# A minibinder against HxlR: side-chain swaps at the interface

## The starting design and its binding site

The starting design is an 89-residue minibinder that lies with helices 3 and 4 against HxlR, an HTH-type transcriptional activator from Paenibacillus.

Target sequence: MDSTMASCGDNTALARSVLKILEGKWTFHVLAQLSKKQPLRFNELRRQLGNMNTKGLTDTLRHLEKNEIIDREVFPTVPVSVQYSLTPKGLEMLVVLAAMKQWGQKWLS

Starting design: MEEYIKKLRELLESGDLSRNERVLEVASEGVVFFKNLRVSSENKAARDFVAADFRMLLDEYKSGADEIDLKEFISNALEAVEDLKERLQ

Predicted starting complex, target first:
């Protein structure tokens, strides 16, 4: 009958896991920028984000890569070329972020 | 600043960066040099980004970053120095 209510209770751990993937000051900014233009090198991404803190961006990219939201592709050129893009998992996360934005626009503005 | 462009390029041509004390030396010197570089107020942010890139390289080397990570940070610092040099011309 109300399988949605039971599933909601059983899915608390999954919801917390999703929130951990999205945590961090710059996570939404990085995902939003990659959704506009990808692939990007580190300094291209930093410039598009208003020259944000290098450590902050590095930590955010590592977090997203660890969670398979972005890909980091390494080209053995001189100098080395490292580029970042969204995975299929990351592209699906954008749908979640869009829903969160719509909710916030309705209830928090 | 040309000397740091040369030093960073030489590092990118080197092998075994994670064990290369030259990385530590260049990163440490670069942090100090760029933090103390006198520039006009409009260029202070660009200077600070360069110093932050050398700081990041230093911190990553000390934490045991792998070869590819170090090459990325060296490349980032190199681009930042080149951009600052052009900006100050």
């Amino acid at each position: 009958m109300d399988s949605t209510m039971a599933s909601c209770g059983d899915n608390t751990a999954l919801a917390r896991s999703v929130l951990k993937i999205l945590e961090g000051k710059w996570t939404f900014h990085v995902l939003a920028q990659l959704s506009k233009k990808q692939p990007l090198r580190f300094n291209e991404l930093r410039r598009q984000l208003g020259n944000m803190n290098t450590k902050g961006l590095t930590d955010t990219l590592r977090h997203l890569e660890k969670n398979e939201i972005i890909d980091r592709e390494v080209f053995p050129t001189v100098p080395v070329s490292v580029q970042y893009s969204l995975t299929p998992k990351g592209l699906e996360m954008l749908v979640v972020l869009a829903a969160m934005k719509q909710w916030g626009q309705k209830w928090l503005s | 600043m040309e000397e740091y462009i040369k030093k960073l390029r030489e590092l990118l041509e080197s092998g075994d960066l994670s064990r290369n004390e030259r990385v530590l030396e260049v990163a440490s010197e670069g942090v100090v040099f760029f933090k103390n570089l006198r520039v006009s107020s409009e260029n202070k942010a660009a200077r600070d980004f360069v110093a932050a890139d050398f700081r990041m390289l230093l911190d990553e080397y000390k934490s045991g970053a792998d070869e590819i990570d170090l090459k990325e940070f060296i490349s980032n610092a190199l681009e930042a120095v080149e951009d600052l040099k052009e900006r100050l011309q």

All structures, and all gains, losses and ties in binding, are computed rather than measured.

The site is rich in arginine, and the binder meets it with acidic side chains. Binder D53 pairs with target R46, E60 with R62, D69 with R62 and R72, E72 with R72, E79 with R41, and D83 with R47. Among these salt bridges, binder M56 and F73 rest on the target helix carrying T58, and binder N76 lies against target F42 and N43. Binder L12, from helix 1, reaches P79 in a target loop.

## Contacts with the target's arginines, strands and loops

The first design carries D53→E in helix 3, where the aspartate forms a salt bridge with target R46 and a hydrogen bond with target T54. Against the starting design, D53→E likely loses on predicted binding. The glutamate keeps the bond to T54 but gives up R46, and the contacts of binder F49 with target N51 and binder D83 with target R47 also disappear. Since the charge is unchanged, the extra methylene probably misplaces the carboxylate. D53 is retained.

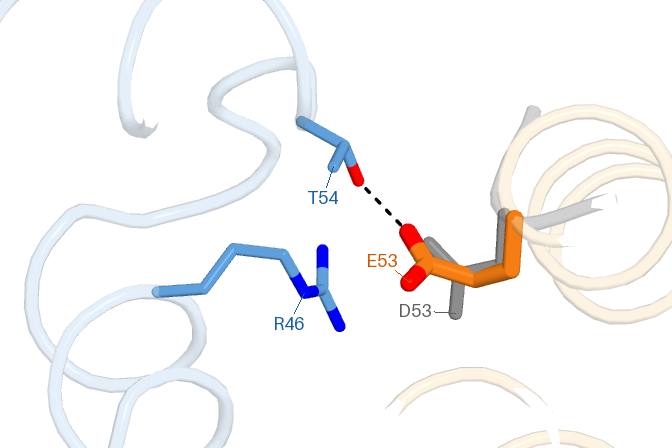
D53→E beside target R46 and T54, with the old side chain in gray, the new one in orange and target residues in blue. The close-ups each come from a single predicted structure, whose polar contacts are dashed; some don't hold up in repeat predictions, and the text doesn't count them.

K71→F replaces a helix 4 lysine that leans on V80 in a target loop. Set side by side, this variant and the best design so far are predicted to bind about equally. The phenylalanine rests on the same valine, which suggests that the ring adds little to what the lysine's aliphatic stem provides. The swap is not carried forward.

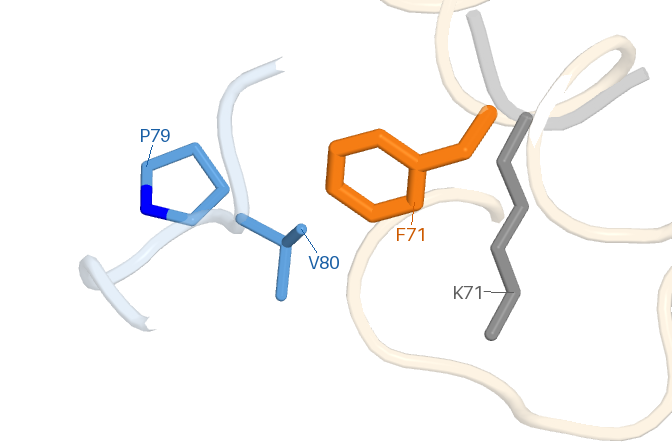
K71→F beside target P79 and V80.

E72→I changes a helix 4 glutamate that engages the target's strands, pairing with R72, touching V82 and hydrogen bonding to Y84. Taken alone, the swap may well weaken modelled binding relative to the best design so far. The variant cannot be placed reliably on the target, so its contacts are unknown. Isoleucine can make neither polar interaction, a plausible reason for the loss, and E72 stays.

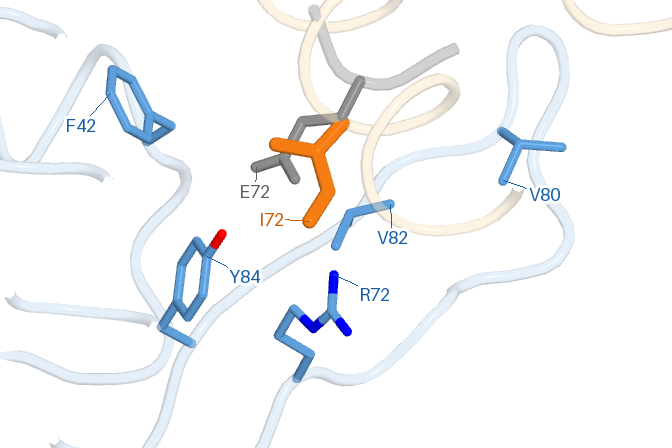
E72→I with target F42, R72, V82 and Y84.

S75→Y/D83→N alters helix 4, where S75 grazes target P79 and V80 and D83 pairs with target R47. Against the best design so far, the pair is expected to lose on binding. The tyrosine settles on P79, while the asparagine holds no lasting contact with the target. Either the added bulk or the lost charge could be responsible, and neither swap is kept.

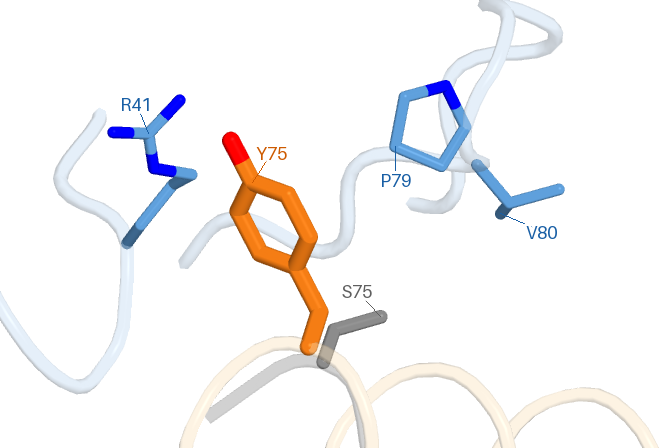
S75→Y near target R41, P79 and V80.

I68→A trims a helix 4 isoleucine that sits against V74 on a target strand. Compared with the best design so far, the variant is predicted to bind more weakly. No dependable bound arrangement emerges. Alanine is presumably too short to cover the valine's nonpolar surface, and I68 remains.

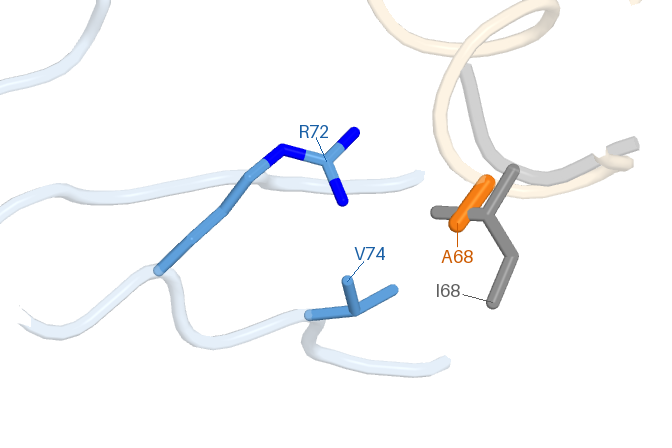
I68→A beside target R72 and V74.

F49→L exchanges a helix 3 phenylalanine that touches N51 in a target loop. On its own, this swap may well give tighter modelled binding than the best design so far. The leucine lies against target R46. A smaller, nonaromatic side chain may fit more comfortably along the arginine's stem, although the contacts alone do not establish this. The variant becomes the best design so far.

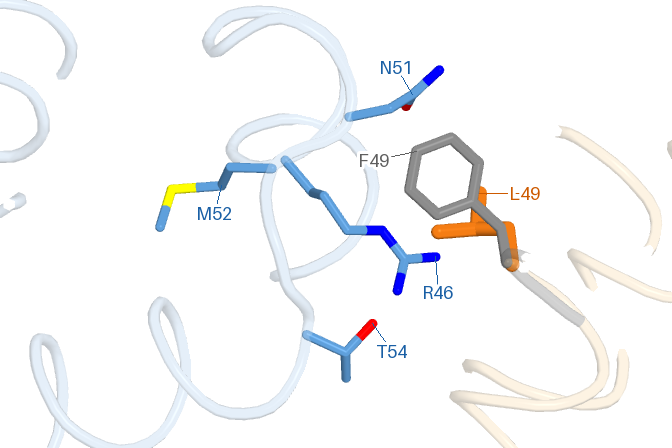
F49→L among target R46, N51, M52 and T54.

K71→M/A80→V changes helix 4 residues that have no persistent target contact in the L49 design. Against that design, the pair likely wins on predicted binding. Binder M71 now rests on target V80, and the binder's own V80 brushes target N43 and R46. Added nonpolar contact is a reasonable explanation, but the gain cannot be assigned to either swap. Both are carried forward with L49.

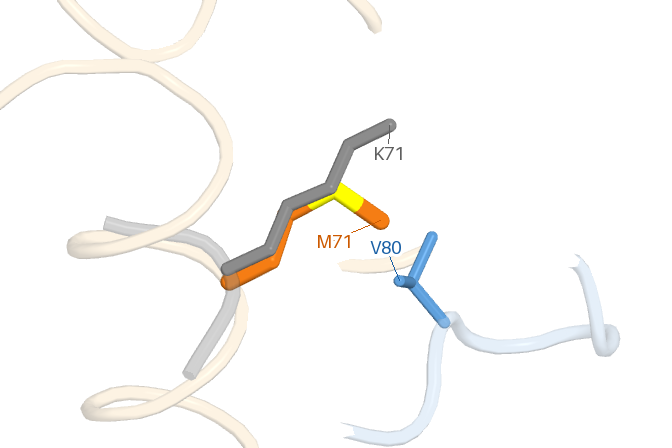
K71→M beside target V80.

## Around target R62 and neighbouring surfaces

In L12→R/E60→D, the original helix 1 leucine touches target P79 and the helix 3 glutamate pairs with target R62. Next to the best design so far, the variant is computed to bind far more weakly. Both new residues keep those partners, although binder D83 loses its salt bridge with target R47. The contacts do not explain so large a drop. A charge beside the proline or a shorter reach to R62 might contribute, and both swaps are dropped.

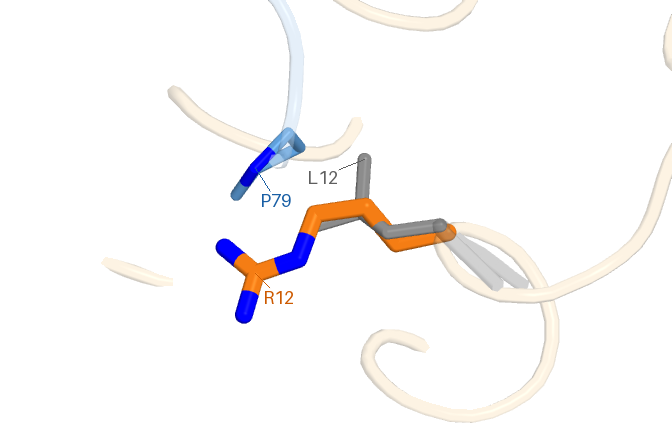
L12→R beside target P79.

I68→S/F73→Y puts hydroxyl groups into helix 4, where I68 covers target V74 and F73 covers target T58. Taken together, the swaps may well lower predicted affinity relative to the best design so far. Binder S68 hydrogen bonds to target R72, including through the backbone, and Y73 to target R62. The earlier packing is gone, however, as is that of binder L12 on target P79. The new hydrogen bonds, which compete with water, apparently fail to repay the lost nonpolar contact. Neither swap is retained.

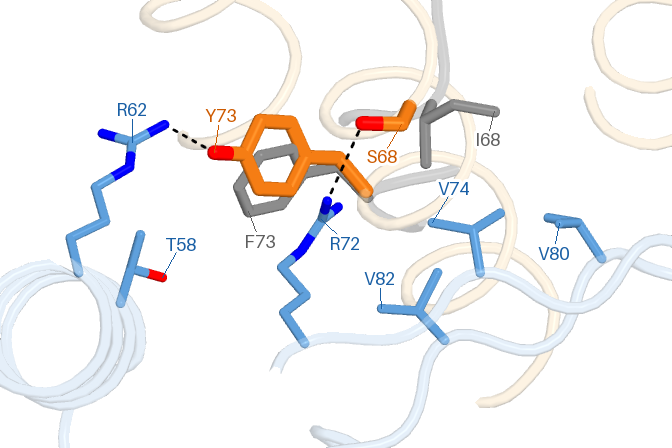
I68→S/F73→Y with target T58, R62, R72 and V74.

L49→F/E60→D restores the starting phenylalanine where the leucine now touches target R46 and N51, and shortens the acid paired with target R62. Against the best design so far, this combination likely loses heavily on predicted binding. Both positions keep their partners, while binder E79 no longer lies against target N43, so the contacts say little about the cause. The reversal undoes an earlier gain, and E60→D has now appeared in two large losses, which casts suspicion on it without isolating it. L49 and E60 stay.

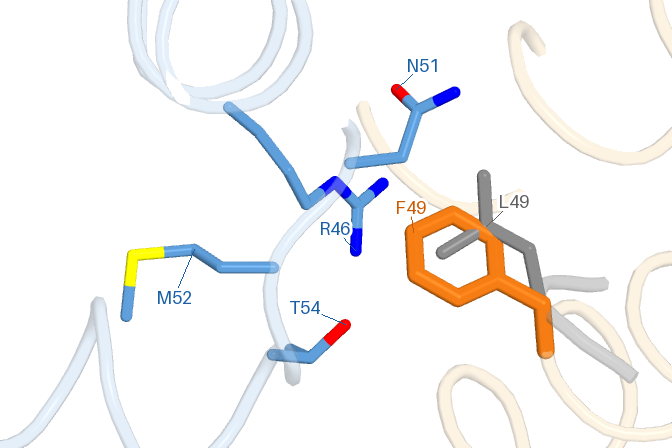
L49→F among target R46, N51, M52 and T54.

## The binding faces of helices 3 and 4

D83→E lengthens the helix 4 acid that pairs with target R47. The variant and the best design so far have about the same predicted affinity. The glutamate preserves the salt bridge, suggesting that this part of the interface accommodates either length. D83 is kept.

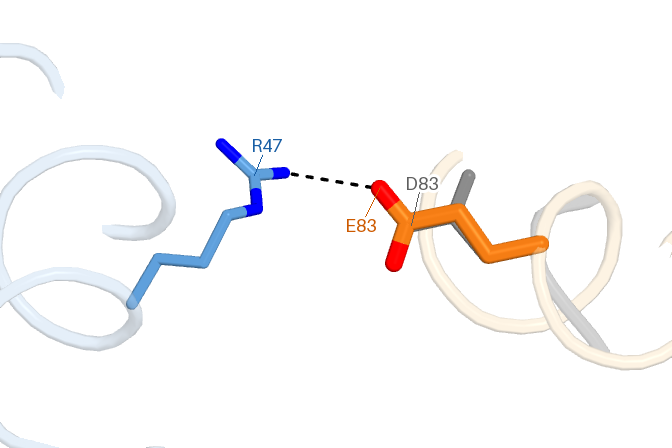
D83→E beside target R47.

E60→F/E72→P replaces the glutamate paired with target R62 and the one that engages target R72, V82 and Y84. As modelled, this variant may well bind far less tightly than the best design so far. Its position on the target is too uncertain to assign contacts. Neither new residue can pair its charge with an arginine, and proline probably also distorts helix 4, since it lacks a backbone amide hydrogen. Both glutamates remain.

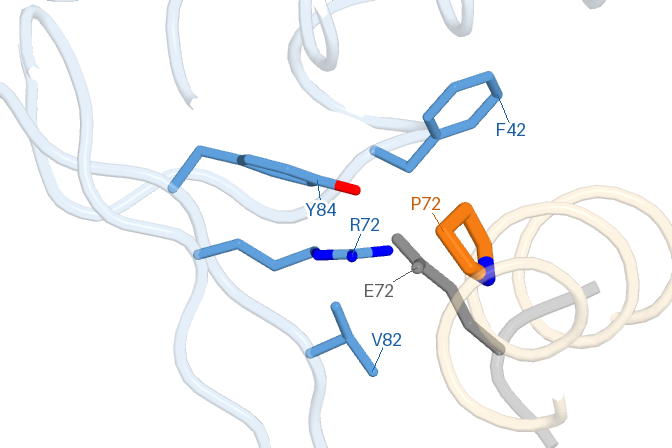
E72→P with target F42, R72, V82 and Y84.

E72→S/V80→T shortens the same helix 4 glutamate and adds a hydroxyl where binder V80 skims target N43 and R46. Against the best design so far, the pair is expected to lose on binding by a wide margin. Binder S72 touches only target V82, and T80 hydrogen bonds to target N43. Binder L12 also gains contact with target V80, S75 bonds to that residue's backbone, and L78 meets target P79. These additions seem unable to replace the glutamate's links to target R72 and Y84, though the threonine may share responsibility. Neither swap is adopted.

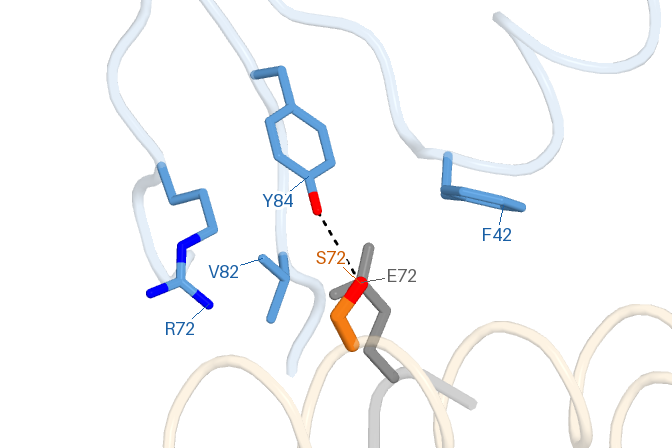
E72→S with target F42, R72, V82 and Y84.

A45→E adds an acid in helix 3 at a position with no sustained target contact. Compared with the best design so far, the variant is predicted to bind about the same. The glutamate also finds no partner, so extra negative charge appears to offer little without an arginine in reach. The salt bridge from binder D83 to target R47 disappears at no evident cost. A45 stays.

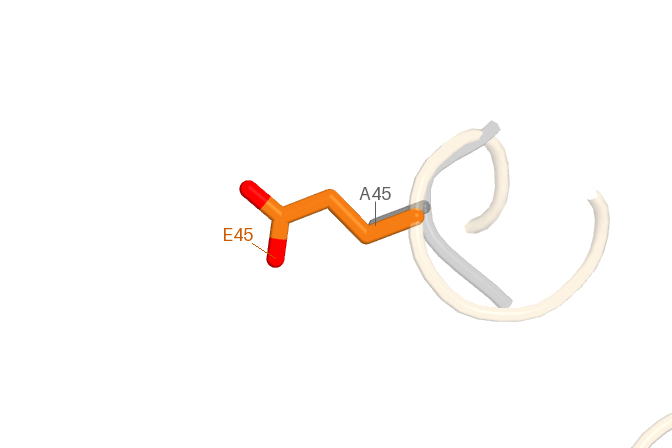
A45→E, with no target residue near enough to be drawn.

L49→A/F73→S shrinks the helix 3 leucine lying on target R46 and N51 and the helix 4 ring lying on target T58. Together, these swaps may well leave computed binding far weaker than in the best design so far. Neither small residue keeps a steady hold on the target, and binder D83 again parts from target R47. Lost packing is the likely cause, with each position's share unknown. The swaps are discarded.

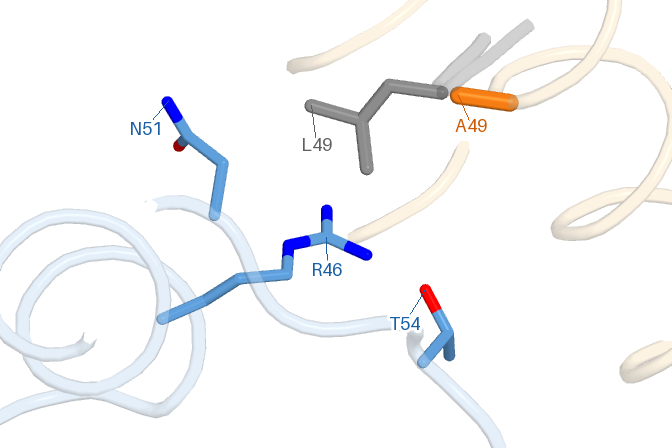
L49→A near target R46, N51 and T54.

F73→T/N76→H replaces the ring on target T58 and a helix 4 asparagine that lies against target F42 and N43, with a backbone hydrogen bond to N43. Against the best design so far, the pair likely suffers a large loss in predicted binding. No reliable placement is obtained. Threonine may cover too little of T58, and histidine may fit poorly where the asparagine sat. Neither is carried forward.

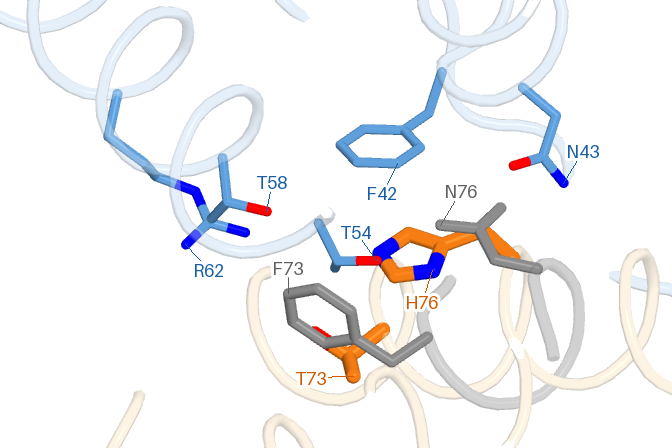
F73→T/N76→H with target F42, N43, T54, T58 and R62.

## The whole interface

The best design overall carries F49→L/K71→M/A80→V. It is predicted to bind far better than the starting design, and its interface is modelled with confidence.

Final design: MEEYIKKLRELLESGDLSRNERVLEVASEGVVFFKNLRVSSENKAARDLVAADFRMLLDEYKSGADEIDLMEFISNALEVVEDLKERLQ

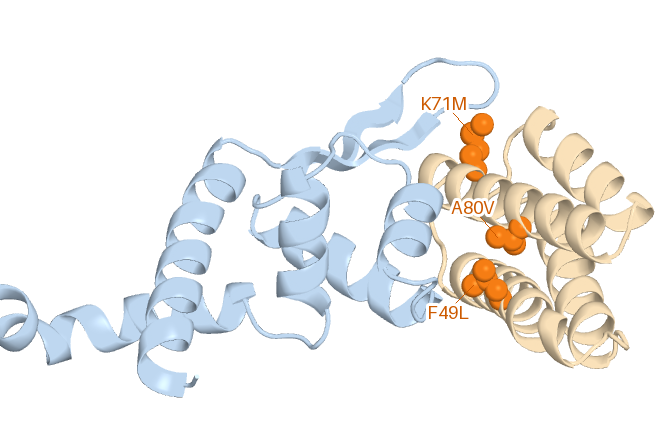
The final complex, with the target in pale blue, the binder in pale orange and the side chains of F49→L/K71→M/A80→V as orange spheres.

The predictions favor a binder whose acids are placed to meet the target's arginines. Single swaps support aspartate over glutamate at binder position 53, facing target R46, and glutamate at 72, facing target R72 and Y84. Glutamate at 60, facing target R62, is supported only by paired swaps. Binder position 83 accepts either acid. Binder D69 and E79 also form salt bridges, and M56 lies across target T54, K55 and T58, but these positions are untested.

Between the charges, the predictions favor nonpolar side chains of suitable size: leucine at binder position 49, isoleucine at 68 against target V74 and, on paired evidence, phenylalanine at 73 against target T58. Binder M71 and V80 are favored as a combination, and N76 is best left against target F42 and N43, although its role is not isolated. The changes to avoid are removing or resizing the acids at binder positions 53, 60 and 72, placing proline within helix 4, and trading packing residues for small or polar ones, even when new hydrogen bonds appear.